# Designing a minibinder against a phage restriction endonuclease

The target is a restriction endonuclease from an uncultured Caudovirales phage.

Target sequence: MFKKFDITDSMFQNASLKAAALGVRPNSITSGQGNIVGFLGEEVARLALDGIEKNSFEHDLLLQDGRSIEVKTQKLKYEPKPHFTCYVSAFNPRQVCDYYCFVGVDASYKKGWYLGVYPKREYMQKATFLKAGDNYPGSVHKVKANCYTMKLGDLLQQP

Starting binder: MVDIPPDYELEFVESLNDPDTEASRLARAILANSDVAVIPARDDIILVLTKVDGNYRLYSYRRRR

In silico complex, binder last:
């Protein structure tokens, strides 16, 4: 079972303020609501990994030993199971990191799950590439954008 | 001046004057060019930041059940 975290009022407030602060930056026309899930995921990952915030607006953490983490958050309708999948967009990310960290957040913003970590280079070698329009394996559901996927059960629980 | 929908009630108020907190730094950034910001943080929660006479405060409103 994946480690579960309650999203506290403090975590929610910090994530909400970060999303709002991003929304007032140049070229932002939204209230920042679309970014809150990512900031909530960063809060969960920070607790799960005992991490140090690297950049408030880029969903990055450092481990205590200096290794870098890029946090990837997905919204979940159900408690995560090992056969569920995580995703990294095939769009060229510009950040260099040692690990991806995957986090789930429920729709009520009251619960989060640490799903695991994976070294970035190994993730990119082992993940299944899915093209937009493909069906997910064993499913009628279509992939919305090109991505690299792994099953949650294949993730590492410690960096 | 801030119109909160009538089905929301004030839940708490927090002072953000301590400049050493992350919340205070974010509030200062959000209110750099205004004295009030309304943040619809969740379907049932509205946050309001104010700056009055140099005092920063966070108000949290929750929708009645």
């Amino acid at each position: 079972m994946f480690k579960k975290f309650d999203i506290t009022d403090s975590m929610f407030q910090n994530a909400s303020l970060k999303a709002a602060a991003l929304g007032v930056r140049p070229n932002s026309i939204t209230s920042g609501q679309g970014n809150i899930v990512g900031f909530l995921g960063e809060e969960v990952a920070r607790l799960a990994l005992d991490g140090i915030e690297k950049n408030s607006f880029e969903h990055d953490l450092l481990l205590q030993d200096g290794r870098s983490i890029e946090v990837k958050t997905q919204k979940l309708k159900y408690e995560p199971k090992p056969h569920f999948t995580c995703y990294v967009s095939a769009f060229n990310p510009r950040q260099v990191c040692d690990y991806y960290c995957f986090v789930g957040v429920d729709a009520s913003y009251k619960k989060g799950w640490y799903l695991g970590v994976y070294p970035k280079r190994e993730y990119m070698q082992k993940a299944t590439f899915l093209k937009a329009g493909d069906n997910y394996p064993g499913s009628v559901h279509k992939v919305k954008a090109n991505c690299y996927t792994m099953k949650l059960g294949d993730l590492l629980q410690q960096p | 001046m801030v119109d909160i929908p009538p089905d929301y009630e004030l839940e708490f108020v927090e002072s953000l004057n301590d400049p050493d907190t992350e919340a205070s730094r974010l509030a200062r950034a959000i209110l750099a060019n205004s004295d009030v910001a309304v943040i619809p943080a969740r379907d049932d929660i509205i946050l309001v930041l104010t700056k009055v006479d140099g005092n920063y405060r966070l108000y949290s409103y929750r929708r009645r059940r």

All structures and outcomes here come from computational prediction, and none has been tested in the laboratory.

## The binder's first helix and the loop before strand 3

What happens when the starting design, the first template, takes L26R+A41Q, one change in helix 1 and one in a loop? The variant ranks far worse, and the template stays. Originally, Leu26 lies against the target's Leu17 and Lys18, and Ala41 against its Phe12. With both replaced, the binder cannot be placed reliably. Arginine may be unwelcome beside a positively charged lysine, or glutamine may crowd Phe12, but this trial cannot tell the two apart.

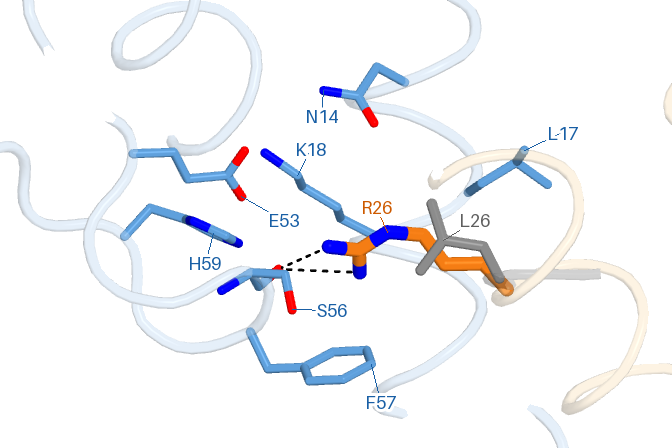
The L26R change near the target's Leu17 and Lys18, with the old side chain in gray, the new one in orange and target residues in blue. Only one of the repeated predictions is pictured each time, with dashes for its possible hydrogen bonds; only those that persist from model to model count as bonds in the text.

How does L26M fare on its own? It is predicted to bind more weakly, so Leu26 remains. Methionine is hydrophobic like leucine, yet the binder's position becomes uncertain, and there are no dependable new contacts to compare with the old ones. One possibility is that a longer, unbranched side chain fits less well against the target's Leu17 and Lys18.

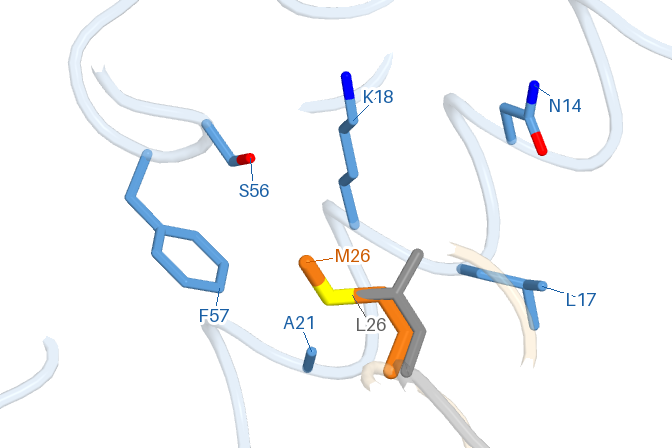
The L26M change, with the target's Leu17, Lys18, Ala21 and Phe57.

What does R42Y do in the loop leading to strand 3? The change is predicted to destabilize the complex and is dropped. The binder's Arg42 rests against the target's Phe12 and Tyr109, and the tyrosine variant yields no trustworthy binding arrangement. Aromatic neighbors might seem to invite another ring, but arginine's flat, positively charged tip also pairs well with rings. Its charge or flexible reach may be what tyrosine lacks.

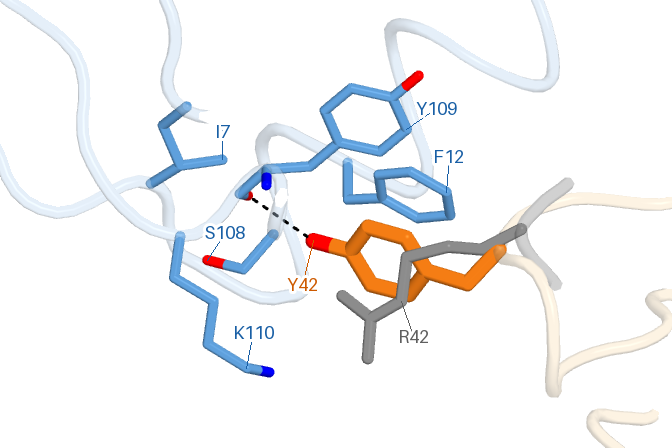
The R42Y change, with the target's Ile7, Phe12 and Tyr109.

## The strands and the neighboring helix

What follows from L58R in strand 4? It ranks far worse, leaving the template unchanged. The binder's Leu58 sits against the target's Gln13, whereas the arginine variant has no well-defined place on the target. Although glutamine ends in a polar group, its stem offers a nonpolar surface. Arginine probably brings too much charge or bulk to this spot.

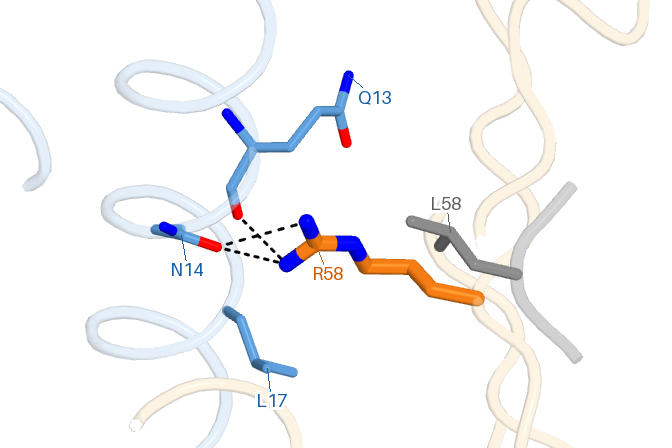
The L58R change, with the target's Gln13, Asn14 and Leu17.

How does L49V affect strand 3? This variant ranks better and becomes the template. The binder's Leu49 presses against the target's Leu17, while the shorter valine only grazes it, so direct contact does not explain the gain. Valine branches close to the backbone and is well suited to strands, so it may steady the binder's sheet or leave more room for the target's helix.

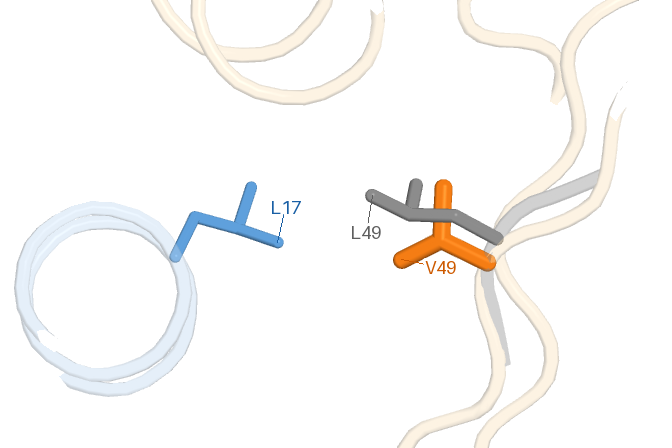
The L49V change beside the target's Leu17.

With Val49 in place, what comes of A29E+I30V in helix 1? The pair is predicted to stabilize the complex, and both changes are carried forward. Ala29 has only a glancing contact with the target's Val24, whereas Glu29 leans on the target's Ala21 and forms a salt bridge with the target's Arg25. Val30 keeps isoleucine's contacts with Ala20 and Ala21 but no longer reaches Leu17.

Elsewhere, the binder's Glu22 and Leu26 come up against the target's Asn14, and Glu22 forms a hydrogen bond to it. The salt bridge is a plausible source of the gain, but because the changes arrive together, neither can be given the credit.

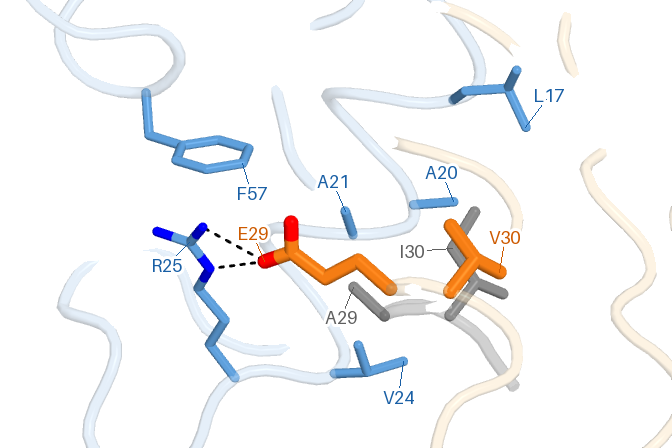
The A29E+I30V changes, with the target's Leu17, Ala20, Ala21, Val24 and Arg25.

What about L58M in strand 4? The ranking is essentially unchanged, and the template keeps leucine. Met58 preserves the contact with the target's Gln13 and also reaches Leu17, with no evident benefit. Taken with L58R, this suggests that the position accepts uncharged, hydrophobic side chains of roughly leucine's size.

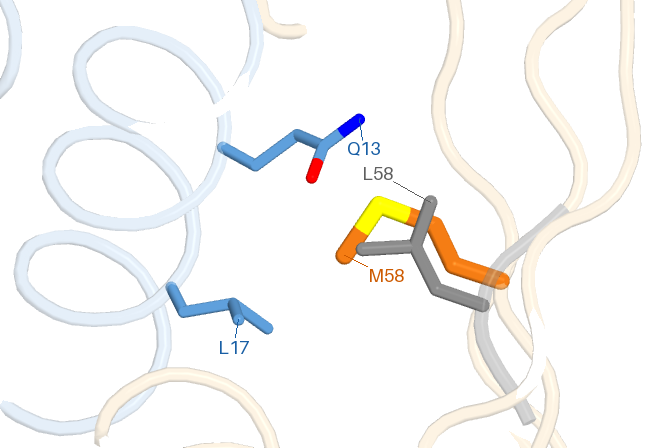
The L58M change, with the target's Gln13 and Leu17.

What is the effect of L47K in strand 3? The variant is predicted to bind more tightly and takes over as the template. Leu47 only brushes the target's Phe12 and Ser16, and Lys47 makes similarly light contact with Gln13. The larger differences lie elsewhere. The binder's Ile39 now meets the target's Leu17, and Pro40 settles against Ser16, hydrogen bonding to it through the backbone.

Meanwhile, the binder's Glu22 loses its contacts with Asn14 but also moves away from the like charge of the target's Glu43. Lysine may help indirectly, by letting the nearby loop sit closer to the target's helix.

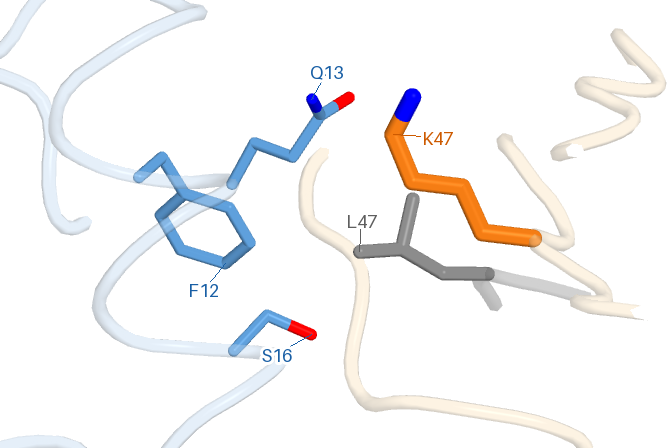
The L47K change, with the target's Phe12, Gln13 and Ser16.

## Helix 1 and the loop leading into it

What does R25K do in the binder's helix 1? It ranks about level with the template and is not kept. Neither arginine nor lysine makes a lasting contact with the target from this position. The swap also preserves the positive charge, so the target presumably sees little difference.

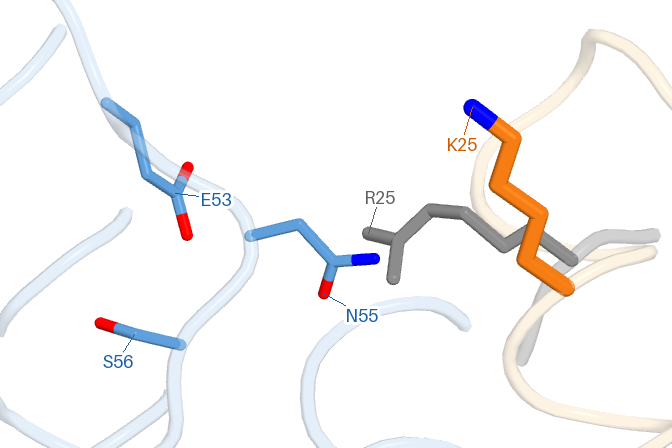
The binder's R25K change, with the target's Glu53, Asn55 and Ser56.

How does N17D fare in the loop before that helix? Predicted binding stays much the same, as does the template. The binder's residue 17 has no consistent partner on the target, whether it is asparagine or aspartate. The added negative charge is probably too far from the interface to matter.

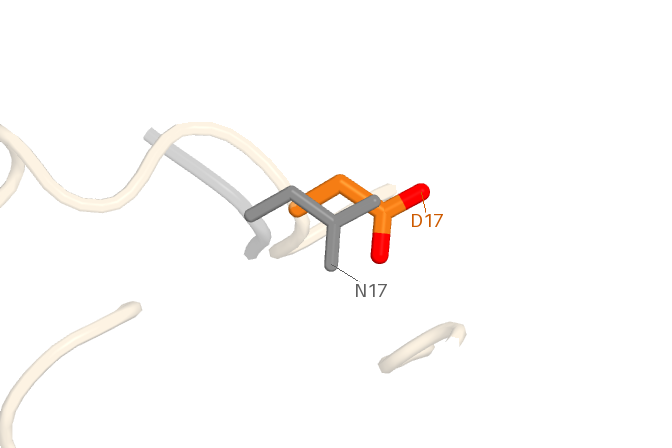
The binder's N17D change, with no target residue close enough to be drawn.

## The loop at position 42 and the helical face

What results from R42N in the binder's loop? It ranks far worse, and arginine stays. In the current template, Arg42 forms hydrogen bonds to the backbone of the target's Ile7 and Tyr109, makes a salt bridge with Asp9 and lies against Phe12. With asparagine, the prediction no longer settles on a binding position. Asparagine can donate hydrogen bonds, but it is neutral and probably too short to span these partners.

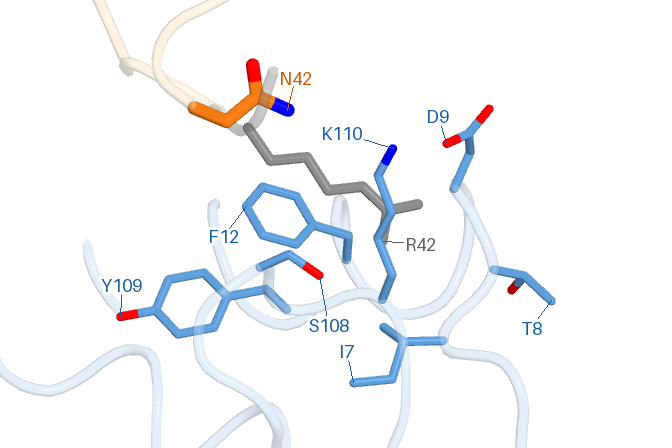
The R42N variant laid onto the template's pose, with the target's Ile7, Asp9, Phe12 and Tyr109.

What happens with L26D in helix 1? The variant roughly ties with the template, which retains Leu26. Asp26 keeps the contacts with the target's Leu17 and Lys18 and adds Ala21, which the binder's Glu29 also touches. Farther away, Arg42 comes against the target's Ile7, and the salt bridge to Asp9 passes from Arg42 to the binder's Lys47.

Position 26 therefore need not be hydrophobic. Aspartate branches at the same point as leucine, and its charge may be comfortable near Lys18. Compact shape could explain why it is tolerated while methionine is not, although the two are tried in different templates.

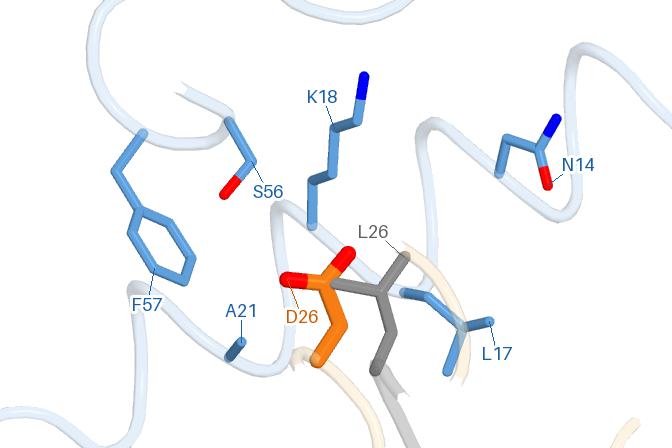
The L26D change, with the target's Leu17, Lys18 and Ala21.

How does the binder respond to R25M+R42Q, in helix 1 and the loop? The pair is predicted to destabilize the complex severely, and neither change is kept. The binder's Arg25 has no regular target contact, while Arg42 ties together the target's Ile7, Asp9, Phe12 and Tyr109. The variant cannot be positioned with any certainty. Glutamine cannot form the salt bridge, which makes R42Q the likelier cause, but a contribution from R25M cannot be excluded.

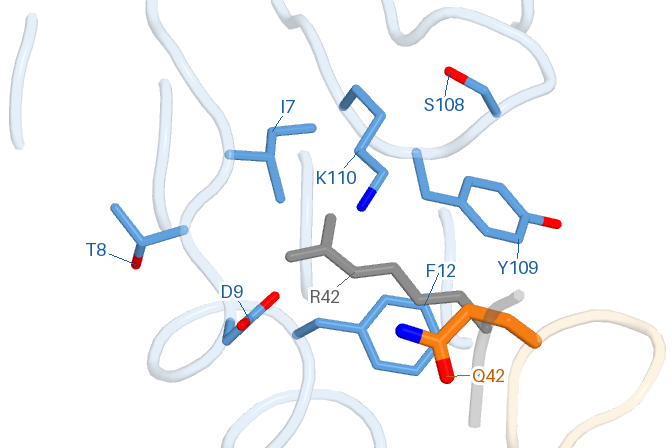
The R42Q change, with the target's Ile7, Asp9, Phe12 and Tyr109.

What does R42H give at the same loop position? Binding is predicted to be much weaker, so the template stands. His42 nestles against the target's Phe12, Tyr109 and Lys110 and forms a hydrogen bond to the backbone of Ser108. However, arginine's salt bridge with Asp9 and its hydrogen bonds to Ile7 and Tyr109 are gone, as is the salt bridge between the binder's Asp43 and the target's Lys110.

The binder's Glu22 regains its hydrogen bond to Asn14, but again approaches the target's negatively charged Glu43. Histidine is shorter than arginine and mostly neutral, and its new contacts apparently cannot make up for the lost charge pairs.

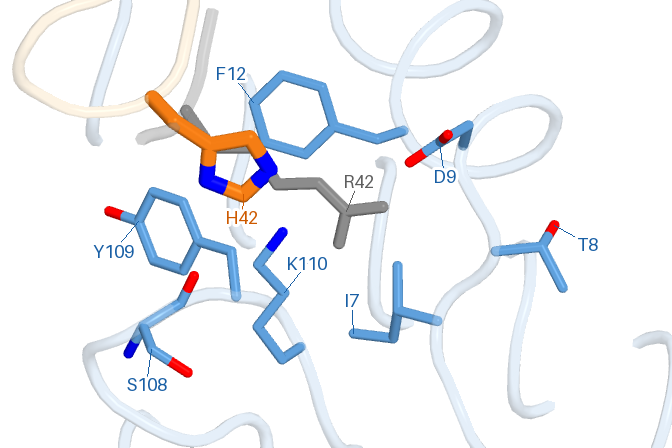
The R42H change, with the target's Asp9, Phe12, Ser108, Tyr109 and Lys110.

What comes of V30I, which returns this helix position to its starting residue? It ranks better and becomes the template. Val30 touches the target's Ala20 and Ala21, and isoleucine's extra carbon restores the contact with Leu17, probably filling this hydrophobic patch more fully. The binder also gains hydrogen bonds from Glu22 to the target's Ser56 and from Lys47 to Gln13, while Glu29 rests on Ala21.

This hints that the earlier gain from A29E+I30V owes more to the glutamate. That remains an inference, since position 47 also differs between the two trials.

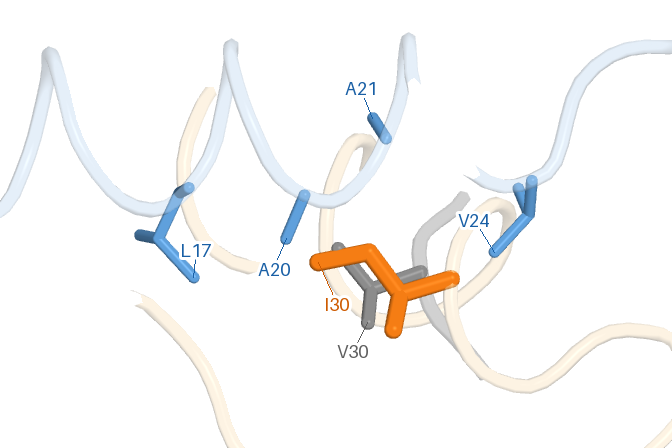
The V30I change, with the target's Leu17, Ala20, Ala21 and Val24.

What is the effect of R42E in the loop of this template? The variant ranks far worse and is set aside. Here Arg42 forms hydrogen bonds to the backbone of the target's Ile7, Thr8 and Tyr109, alongside its salt bridge with Asp9 and its contact with Phe12. Glutamate leaves the binding arrangement unresolved. It cannot donate hydrogen bonds to backbone carbonyls, and it would be expected to repel Asp9.

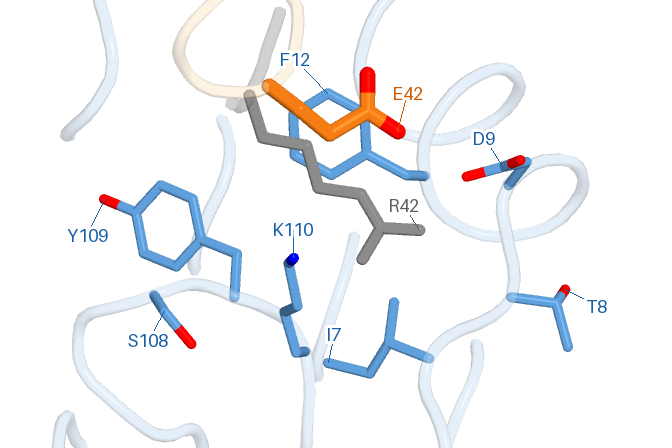
The R42E variant laid onto the template's pose, with the target's Ile7, Thr8, Asp9, Phe12 and Tyr109.

## The resulting interface

The best design overall carries A29E+L47K+L49V, with isoleucine back at position 30. It ranks far better than the starting design, and its interface is predicted with confidence.

Final binder: MVDIPPDYELEFVESLNDPDTEASRLAREILANSDVAVIPARDDIIKVVTKVDGNYRLYSYRRRR

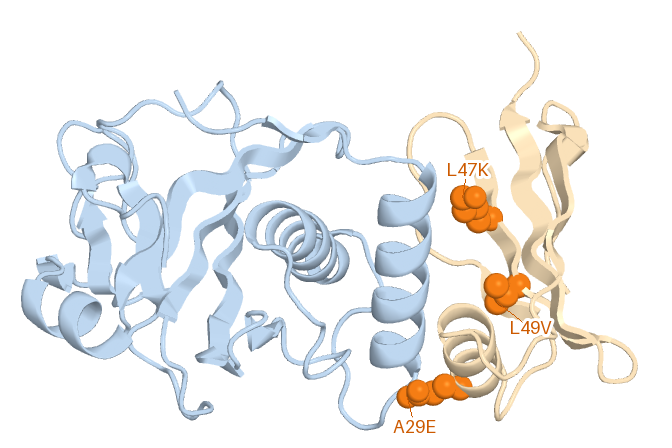
The whole final complex, with the target in pale blue, the binder in pale orange and the side chains that differ from the start as orange spheres.

The predictions favor arginine at binder position 42 most clearly. Its long, positive, hydrogen-donating side chain lies on the target's Phe12 and reaches Asp9 and the backbone of Ile7, Thr8 and Tyr109. Next to it, the binder's Asp43 pairs with the target's Lys110.

Over the target's Leu17, Ala20 and Ala21, the predictions favor hydrophobic cover from the binder's Ile30 and Ile39, with Pro40 against Ser16. Position 26 does best with a compact, branched side chain, either leucine or aspartate. Glu29 belongs to the best design, but it is never tested alone, and its salt bridge with the target's Arg25 is absent from the final model.

On the binder's strands, the preferred residues are valine at 49, lysine at 47 and leucine or methionine at 58. Lys47 and the binder's Glu14 form hydrogen bonds to the target's Gln13. The conservative changes tried at binder positions 17 and 25 make little difference.

The predictions argue against replacing Arg42 with an aromatic, shorter or acidic residue, and against arginine at 58, methionine at 26, the L26R+A41Q pair and shortening Ile30 to valine.